User: The target is a DUF386 domain-containing protein from a Planctomycetota bacterium.

Target sequence: MIVDRVENGRLYEPMHKQFQKAFAVLRDPAIAQKPDGRYSVDGDDLYYIVQHYTTKPIDQGRFESHRKYIDIQALIAGQETLAWSPIQGLEVVEPYDEAKDIMFYRVGTIQAQARLEPGLFCLLYPNDAHLPSCQVACPAAVHKVVFKIRV

Starting minibinder: RRPRYDAEDPEVQNRFLEYGQSDGLLTAAQFAEVMANARRAFARDPGVTPRQVYDDAVRRARRRARRR

Predicted starting complex, target first:
């Protein structure tokens, strides 16, 4: 898991051929005007999802992971907690679903937490189990973008 | 009676996005239709599932697109 400022994104661009495009879209002010939904940047190799939701208590969630895609998660507005652990040693509660590219785990030990807010991003690889969208102090509105980058 | 599901719940929204992933794409217009249907359906019918809400909304959006 990498958490950093969006303005530092260029430091991570060498790590994957699509990261330059992903960070360019994230830095563009037009992202704030996109209606909720899914948007292709480069076919299925790079797309992003825009959402508005209300955060929930951390104890109502599950860890998830993805095998086919890397996540870059960033908030346009609001704040949330993202809980993190490596996938090794987690109890699987739903096996990997290839069509949805998702696997679920019971929340056990939380190895790290990140407080996300506008101006930050969180980069998550297939080995990064994560529980996003958790409230900081109370339920609150969030405007979020999630990039999906084919491994 | 309290609804089993809440359209503003990120887990419910993520189910809609997962269904769209399985179907290939979920456009902004299809997502808006899914969300509008979810707000109505969860309030009206405590037994309705996110899958049923998604499928009904996609059918409505496909009918609308064919008329254009």
């Amino acid at each position: 898991m990498i958490v950093d400022r969006v303005e530092n994104g260029r430091l991570y661009e060498p790590m994957h051929k699509q990261f330059q495009k992903a960070f360019a879209v994230l830095r563009d002010p037009a992202i704030a005007q996109k209606p909720d939904g899914r948007y292709s940047v480069d076919g299925d190799d790079l797309y992003y999802i825009v959402q508005h939701y209300t955060t929930k208590p951390i104890d109502q969630g599950r860890f998830e992971s993805h095998r086919k895609y890397i996540d870059i998660q960033a908030l346009i507005a609001g704040q949330e907690t993202l809980a993190w652990s490596p996938i090794q040693g987690l109890e699987v509660v739903e096996p990997y679903d290839e069509a949805k590219d998702i696997m679920f785990y019971r929340v056990g030990t939380i190895q790290a937490q990140a407080r996300l807010e506008p101006g930050l991003f969180c980069l998550l690889y297939p080995n990064d189990a994560h529980l996003p969208s958790c409230q900081v102090a109370c339920p609150a509105a969030v405007h979020k973008v999630v990039f999906k980058i084919r491994v | 009676r309290r609804p089993r599901y809440d359209a503003e719940d990120p887990e419910v929204q993520n189910r809609f996005l997962e269904y769209g992933q399985s179907d290939g794409l979920l456009t902004a217009a299809q997502f808006a239709e899914v969300m509008a249907n979810a707000r109505r359906a969860f309030a009206r019918d405590p037994g309705v599932t996110p899958r049923q809400v998604y499928d009904d909304a996609v059918r409505r959006a496909r009918r609308r697109a064919r008329r254009r």

All structures and binding effects discussed here are computed predictions, not measurements.

What happens when the binder takes E8->G and L25->S?

Model: Both sit in loops: E8 shares a backbone hydrogen bond with target T54, and L25 leans against target R38. The predicted loss is large, and the mutant has no reliable placement. Glycine may loosen its loop while serine gives up nonpolar contact, but the effects can't be separated. The starting design remains the running best.

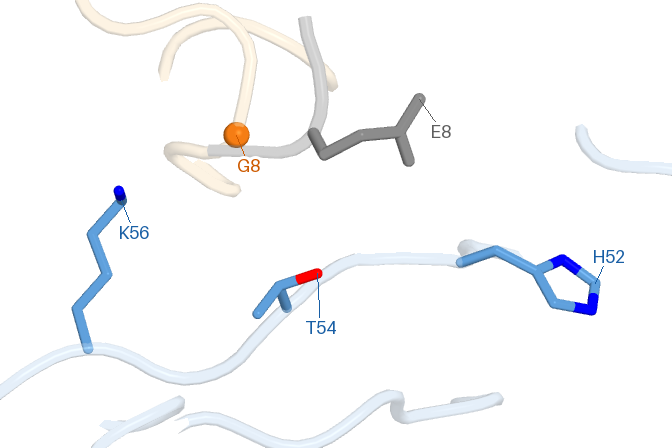
E8->G near target H52, T54 and K56, with the old side chain gray, the new residue orange and the target blue. The close-ups each come from a single predicted structure, whose polar contacts are dashed; the text follows the consensus of the predictions, so the two can differ.

User: What about F31->K?

Model: F31, in the second helix, lies against target D36 and G37. This change is expected to reduce affinity sharply, leaving the binding mode uncertain. Glycine exposes backbone that a flat ring can cover, and a flexible, charged lysine is probably a poor substitute.

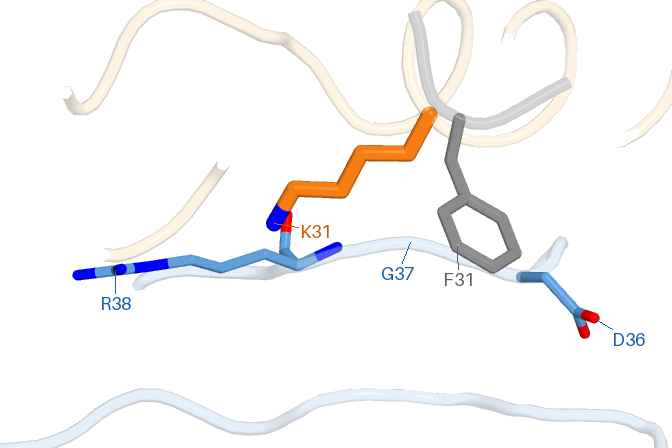
F31->K overlaid on the earlier pose, beside target D36, G37 and R38.

User: And L17->Y with L26->W?

Model: L17, in the first helix, touches target I49 and Q51, while loop residue L26 pairs its backbone with target R38. The predicted effect is strongly negative, and no dependable complex emerges. Either bulky ring could be crowding the interface.

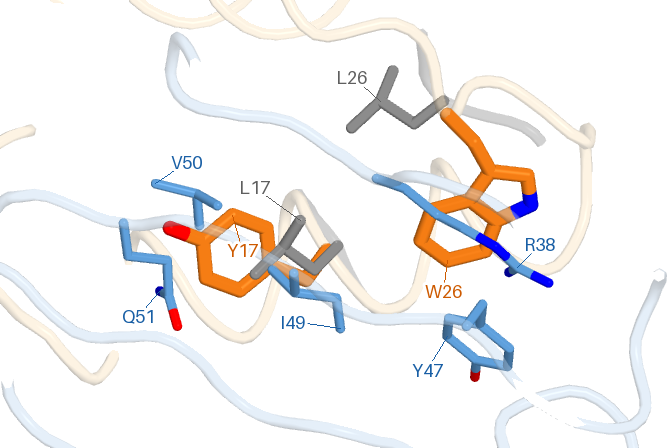
L17->Y and L26->W on the earlier pose, near target R38, Y47, I49 and Q51.

User: How do E8->N and E18->D fare?

Model: E8 makes the backbone bond to target T54, and E18, in the first helix, rests against target K100. The pair is expected to enhance affinity and becomes the running best. N8 and D18 keep those same contacts, which leaves the gain unexplained.

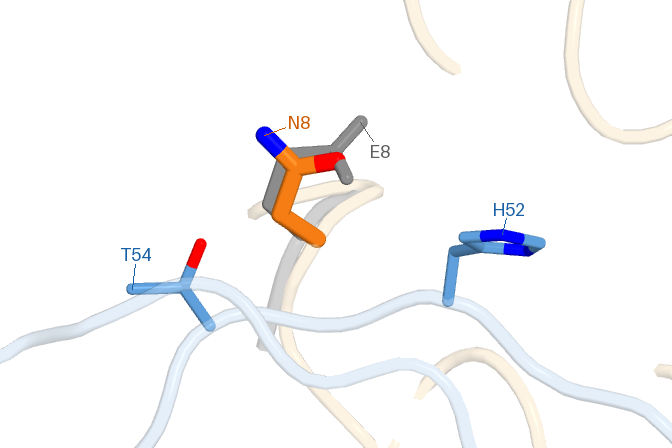
E8->N beside target H52 and T54.

User: What do D9->A and Q13->R do to that design?

Model: Loop residue D9 forms a salt bridge with target K56. Q13, in the first helix, hydrogen-bonds to target Q51 and the backbone of H52. The mutant is far less likely to bind, by the model. The binder sits differently, and neither new residue holds a lasting contact. Alanine cannot make the salt bridge, and arginine may be too long for glutamine's bonds.

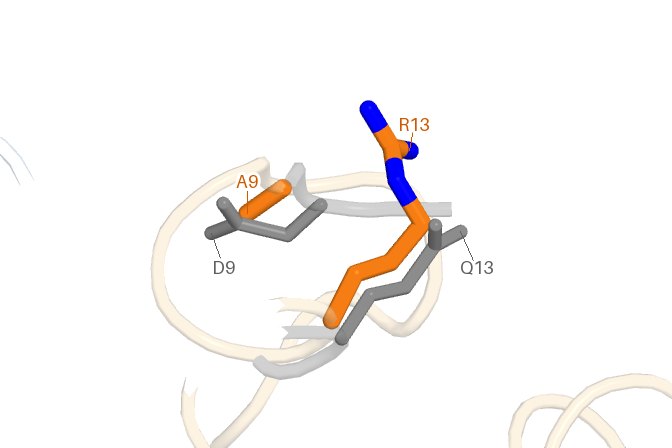
Q13->R and D9->A, with the old binder overlaid on the new pose and no target residue close enough to draw.

User: And D9->E alone?

Model: This lengthens the acid that pairs with target K56. It is predicted to be harmless but no improvement, so D9 stays. E9 keeps the salt bridge as the binder shifts. N8 trades its backbone pairing for other contacts with target Y53 and T54, while P10 loses target S133 and E11 loses its bridge to K56. These exchanges seem to balance.

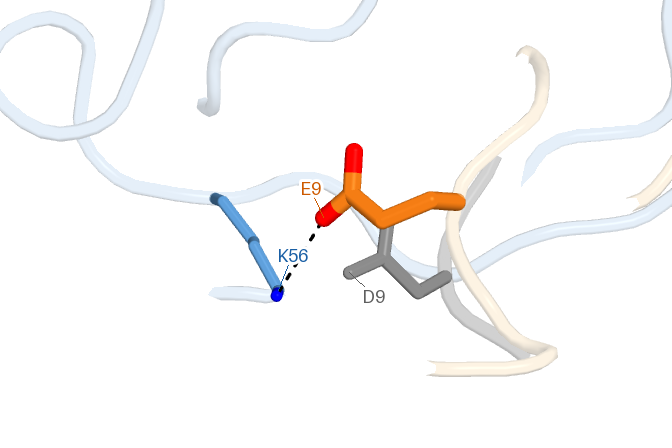
D9->E next to target K56.

User: What does E11->K do?

Model: E11, early in the first helix, also makes a salt bridge with target K56. A large loss is predicted, with no trustworthy pose. The previous mutant tolerates losing this bridge, so the likelier problem is placing a positive charge beside K56.

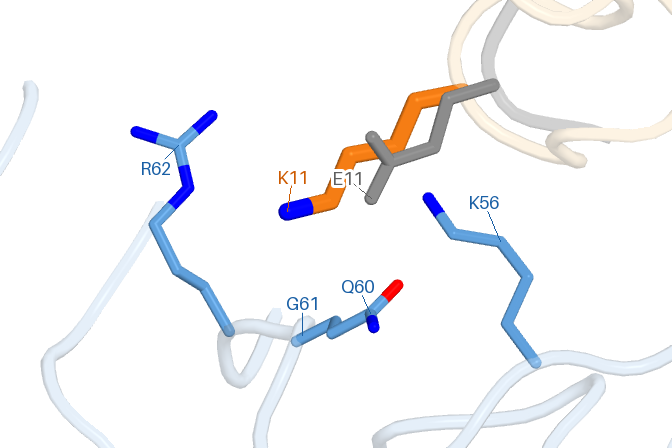
E11->K on the earlier pose, near target K56, Q60, G61 and R62.

User: How about D9->Q with P10->T?

Model: D9 pairs with target K56, and P10 nestles against target Y53, K56 and S133. Together the changes are predicted to be very harmful, and the model cannot place the binder with confidence. Glutamine lacks the charge, and threonine lacks the rigid ring that probably helps start the first helix. Either could matter.

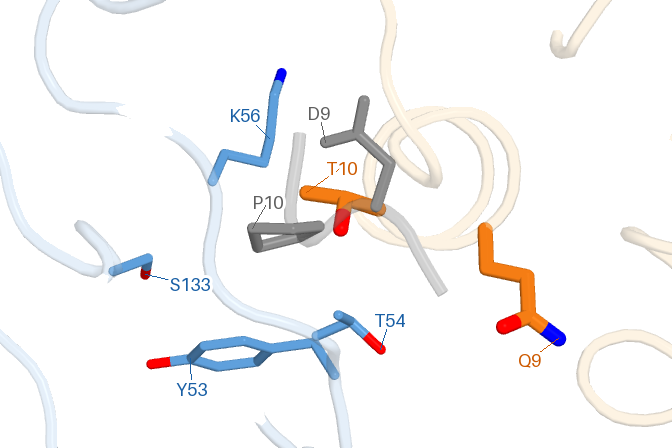
P10->T and D9->Q on the earlier pose, near target Y53, T54, K56 and S133.

User: And P10->I with E11->R?

Model: P10 touches target Y53, K56 and S133, and E11 bridges to K56. Predicted affinity falls steeply, with no clear binding mode. Arginine repeats the charge reversal seen with lysine, which might suffice, so this says little about isoleucine.

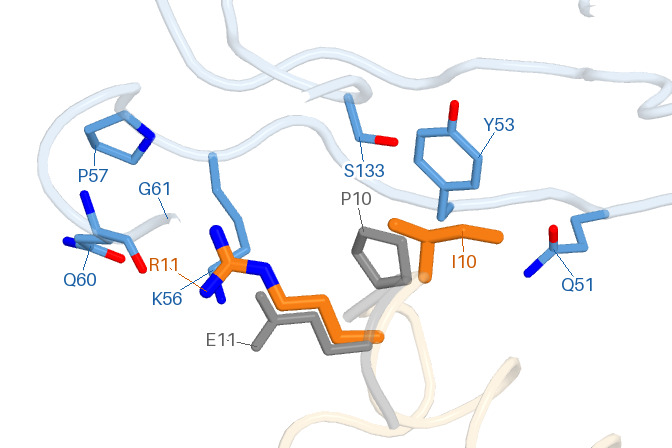
P10->I and E11->R on the earlier pose, with nearby target residues including Y53, K56 and Q60.

User: What comes of D9->N and A28->L?

Model: D9 supplies a charge for target K56, while A28, in the second helix, touches target Y39. The predicted effect is heavily negative, and the pose is unresolved. Asparagine keeps aspartate's shape without its charge, and leucine may be too long, but neither is tested alone.

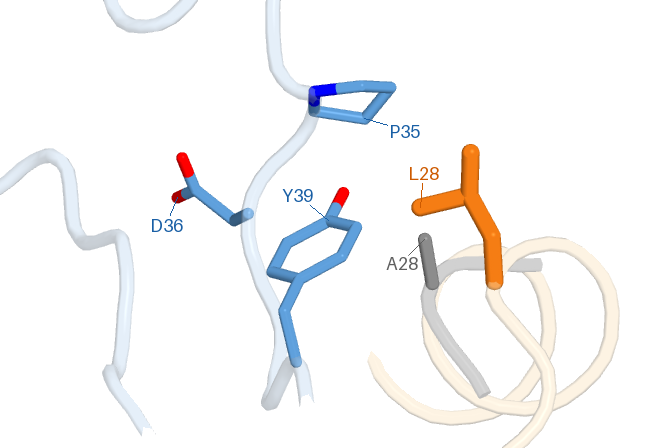
A28->L on the earlier pose, near target P35, D36 and Y39.

User: What about P10->L with D18->E?

Model: P10 sits against target Y53, K56 and S133, and D18 against target K100. The pair is expected to reduce affinity. L10 touches target Q51 and Y53, and E18 gains a salt bridge to K100. However, D9 fits less closely against K56, E11 loses its bridge, and Q13 loses its bond to Q51. Replacing proline plausibly unsettles these neighbours.

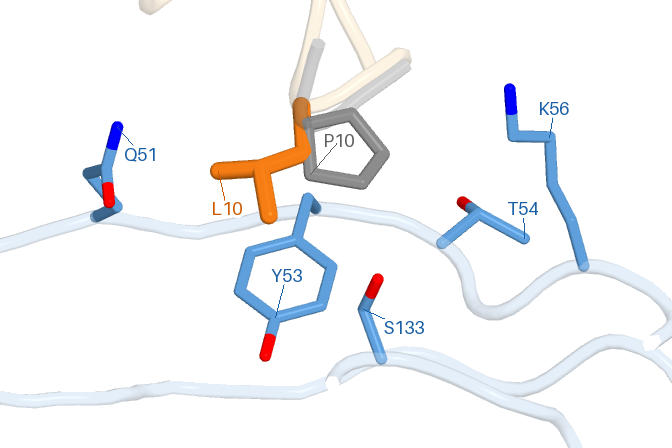
P10->L among target Q51, Y53, T54, K56 and S133.

User: And A28->V alone?

Model: A28 offers only a methyl group to target Y39. The change brings a predicted gain, and this mutant takes over as the running best. V28 keeps Y39 and also reaches target P35, so its compact branch probably fills spare room between two rings.

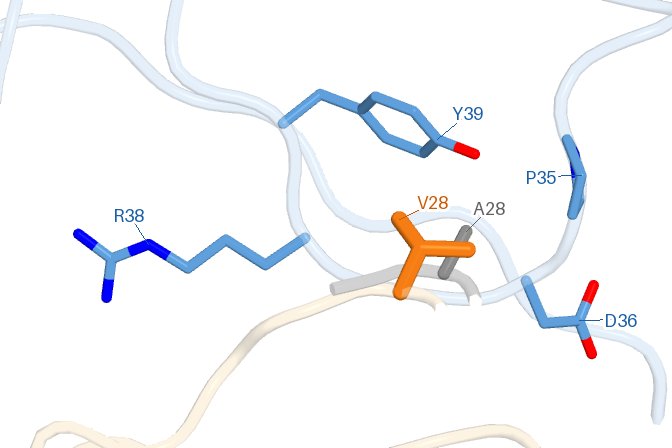
A28->V beside target P35, D36, R38 and Y39.

User: How do L17->F and F31->Y fare?

Model: L17 contacts target I49 and Q51, and F31 covers target D36 and G37. The mutant is more likely to bind, by the model, and both changes join the running best. F17 keeps leucine's partners and adds G37, while Y31 keeps the old ring's contacts. Broader coverage of the target's strands may help, though neither change can be credited alone.

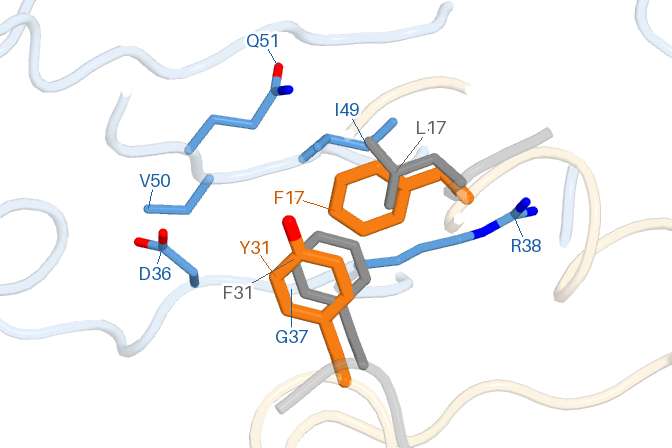
L17->F and F31->Y near target D36, G37, R38, I49 and Q51.

User: What happens with E11->R and Y31->L?

Model: E11 pairs with target K56, and Y31 lies over target D36 and G37. The predicted loss is severe. The binder adopts another pose, where R11 only grazes target Q60 and L31 has no persistent partner. Charge reversal and loss of the ring could both contribute.

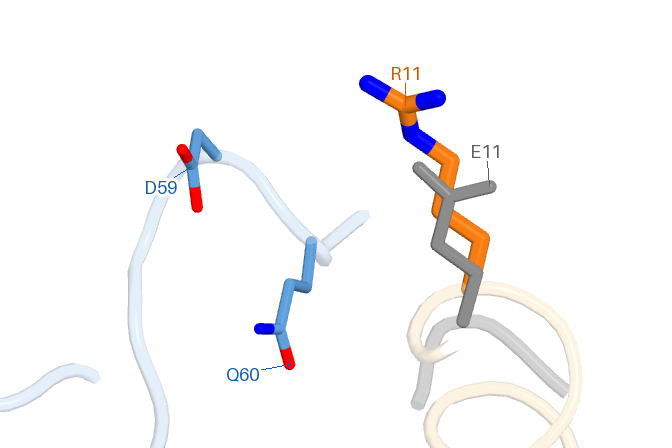
E11->R near target D59 and Q60, with the old binder overlaid on the new pose.

User: And N14->D?

Model: N14, in the first helix, hydrogen-bonds to target Q51. Predicted affinity is essentially unchanged, so N14 stays. D14 keeps the bond but brings its negative charge near target E64, which may cancel any benefit.

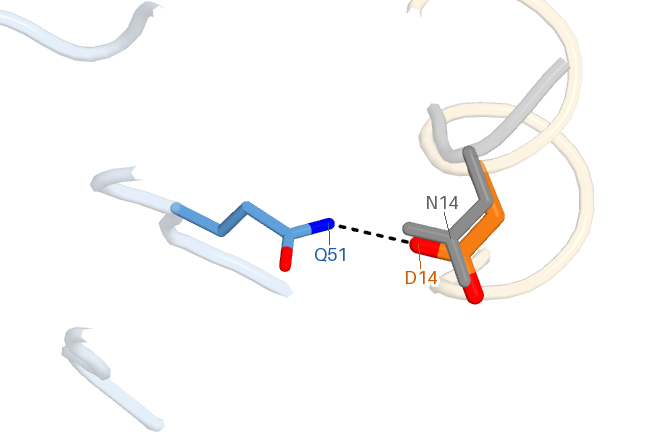
N14->D beside target Q51.

User: What about D9->M with P10->R?

Model: Both original residues touch target K56, and P10 also meets target Y53 and S133. This is expected to reduce affinity greatly, and no convincing pose is found. Removing an acid and adding a positive charge probably makes this stretch a poor match for K56.

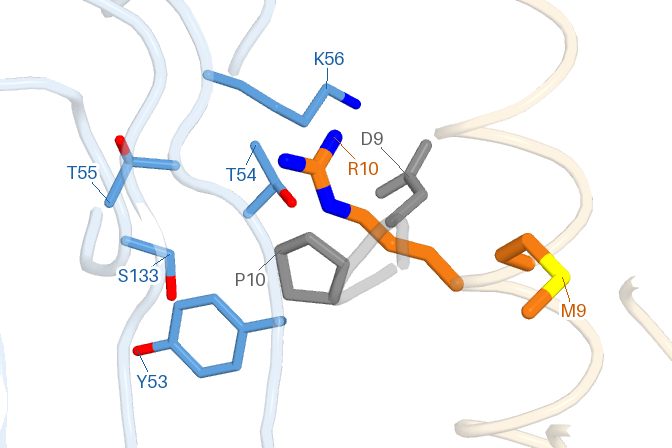
P10->R and D9->M on the earlier pose, near target Y53, T54, K56 and S133.

User: How do F17->W and Q21->V fare?

Model: F17 covers target G37, I49 and Q51. Q21, a helical turn further on, hydrogen-bonds to target R38 in the running best. The pair is predicted to be very harmful. W17 touches G37, R38 and I49, while V21 merely brushes target A99. Q13 loses its bond to Q51, V28 loses target P35, and Y31 loses G37. Tryptophan may wedge the surfaces apart, and valine cannot replace glutamine's hydrogen bond.

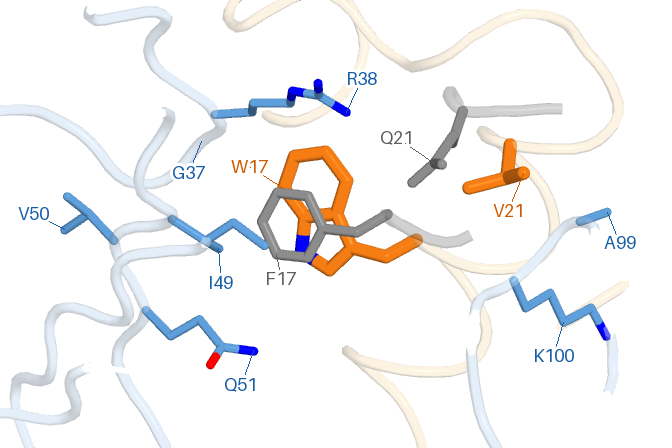
F17->W and Q21->V, with target residues including G37, R38, I49, Q51 and A99.

User: And D18->E alone?

Model: D18 rests against target K100. The predicted effect is neutral, so D18 is kept. E18 adds a salt bridge, perhaps too exposed to water to count for much. Although the background differs, this suggests that P10->L drives the loss in its earlier pairing, and E8->N the gain alongside E18->D.

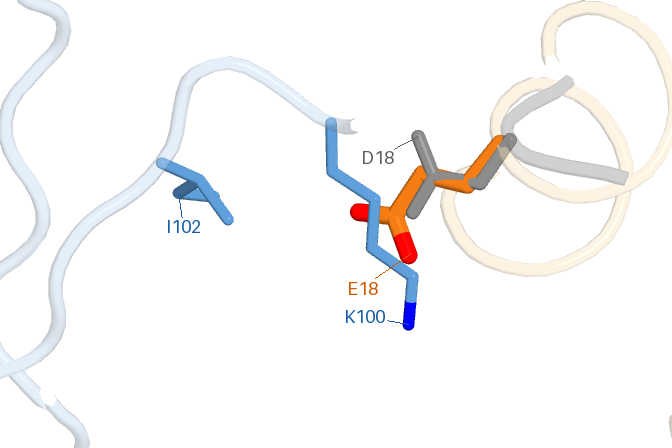
D18->E near target K100 and I102.

User: What do F17->Y and Y31->S do?

Model: Both rings touch target G37, with F17 also on target I49 and Q51, and Y31 on target D36. The mutant is much less likely to bind, by the model, and its placement is uncertain. Serine removes a broad contact surface, and tyrosine may bury an unpaired hydroxyl, but their shares are unknown.

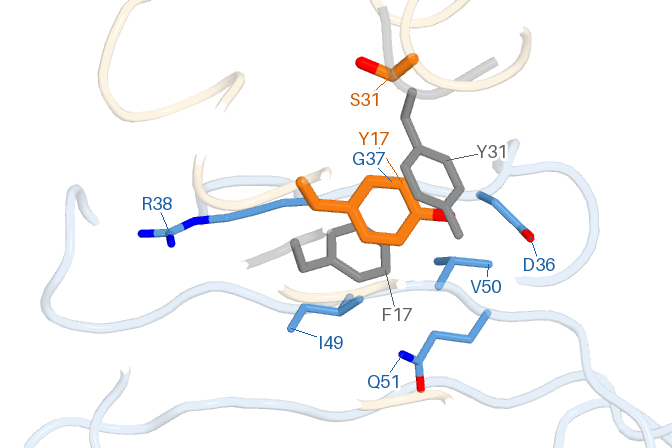
F17->Y and Y31->S on the earlier pose, near target D36, G37, R38, I49 and Q51.

User: Which design is best overall?

Model: The one carrying E8->N, L17->F, E18->D, A28->V and F31->Y. It has a confidently modelled interface and a large predicted gain over the start.

Final sequence: RRPRYDANDPEVQNRFFDYGQSDGLLTVAQYAEVMANARRAFARDPGVTPRQVYDDAVRRARRRARRR

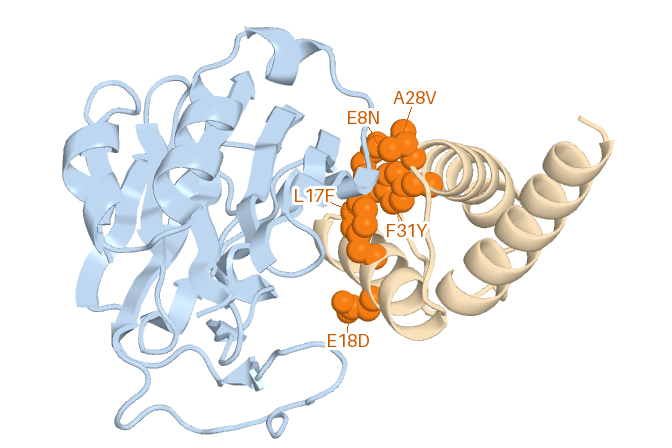
The final complex, with the target pale blue, the binder pale orange and the changed side chains as orange spheres.

User: What does this target want from a binder?

Model: Around target K56, the predictions favor acids at binder positions 9 and 11, with proline between them. Aspartate or glutamate serves at 9. Along the neighbouring target strand, they favor asparagine at 8, its backbone paired with T54, and hydrogen-bonding side chains at 13 and 14 for H52 and Q51. Glutamine at 21 bonds to target R38, and either acid suits 18, beside target K100.

For packing, they favor phenylalanine at 17 over target G37, I49 and Q51, valine at 28 against target P35 and Y39, and an aromatic ring at 31 over target D36 and G37.

The clearest things to avoid are a positive charge at 11 and lysine at 31. Evidence from paired changes also argues against neutral residues at 9, replacing P10, tyrosine or tryptophan at 17, and leucine or serine at 31.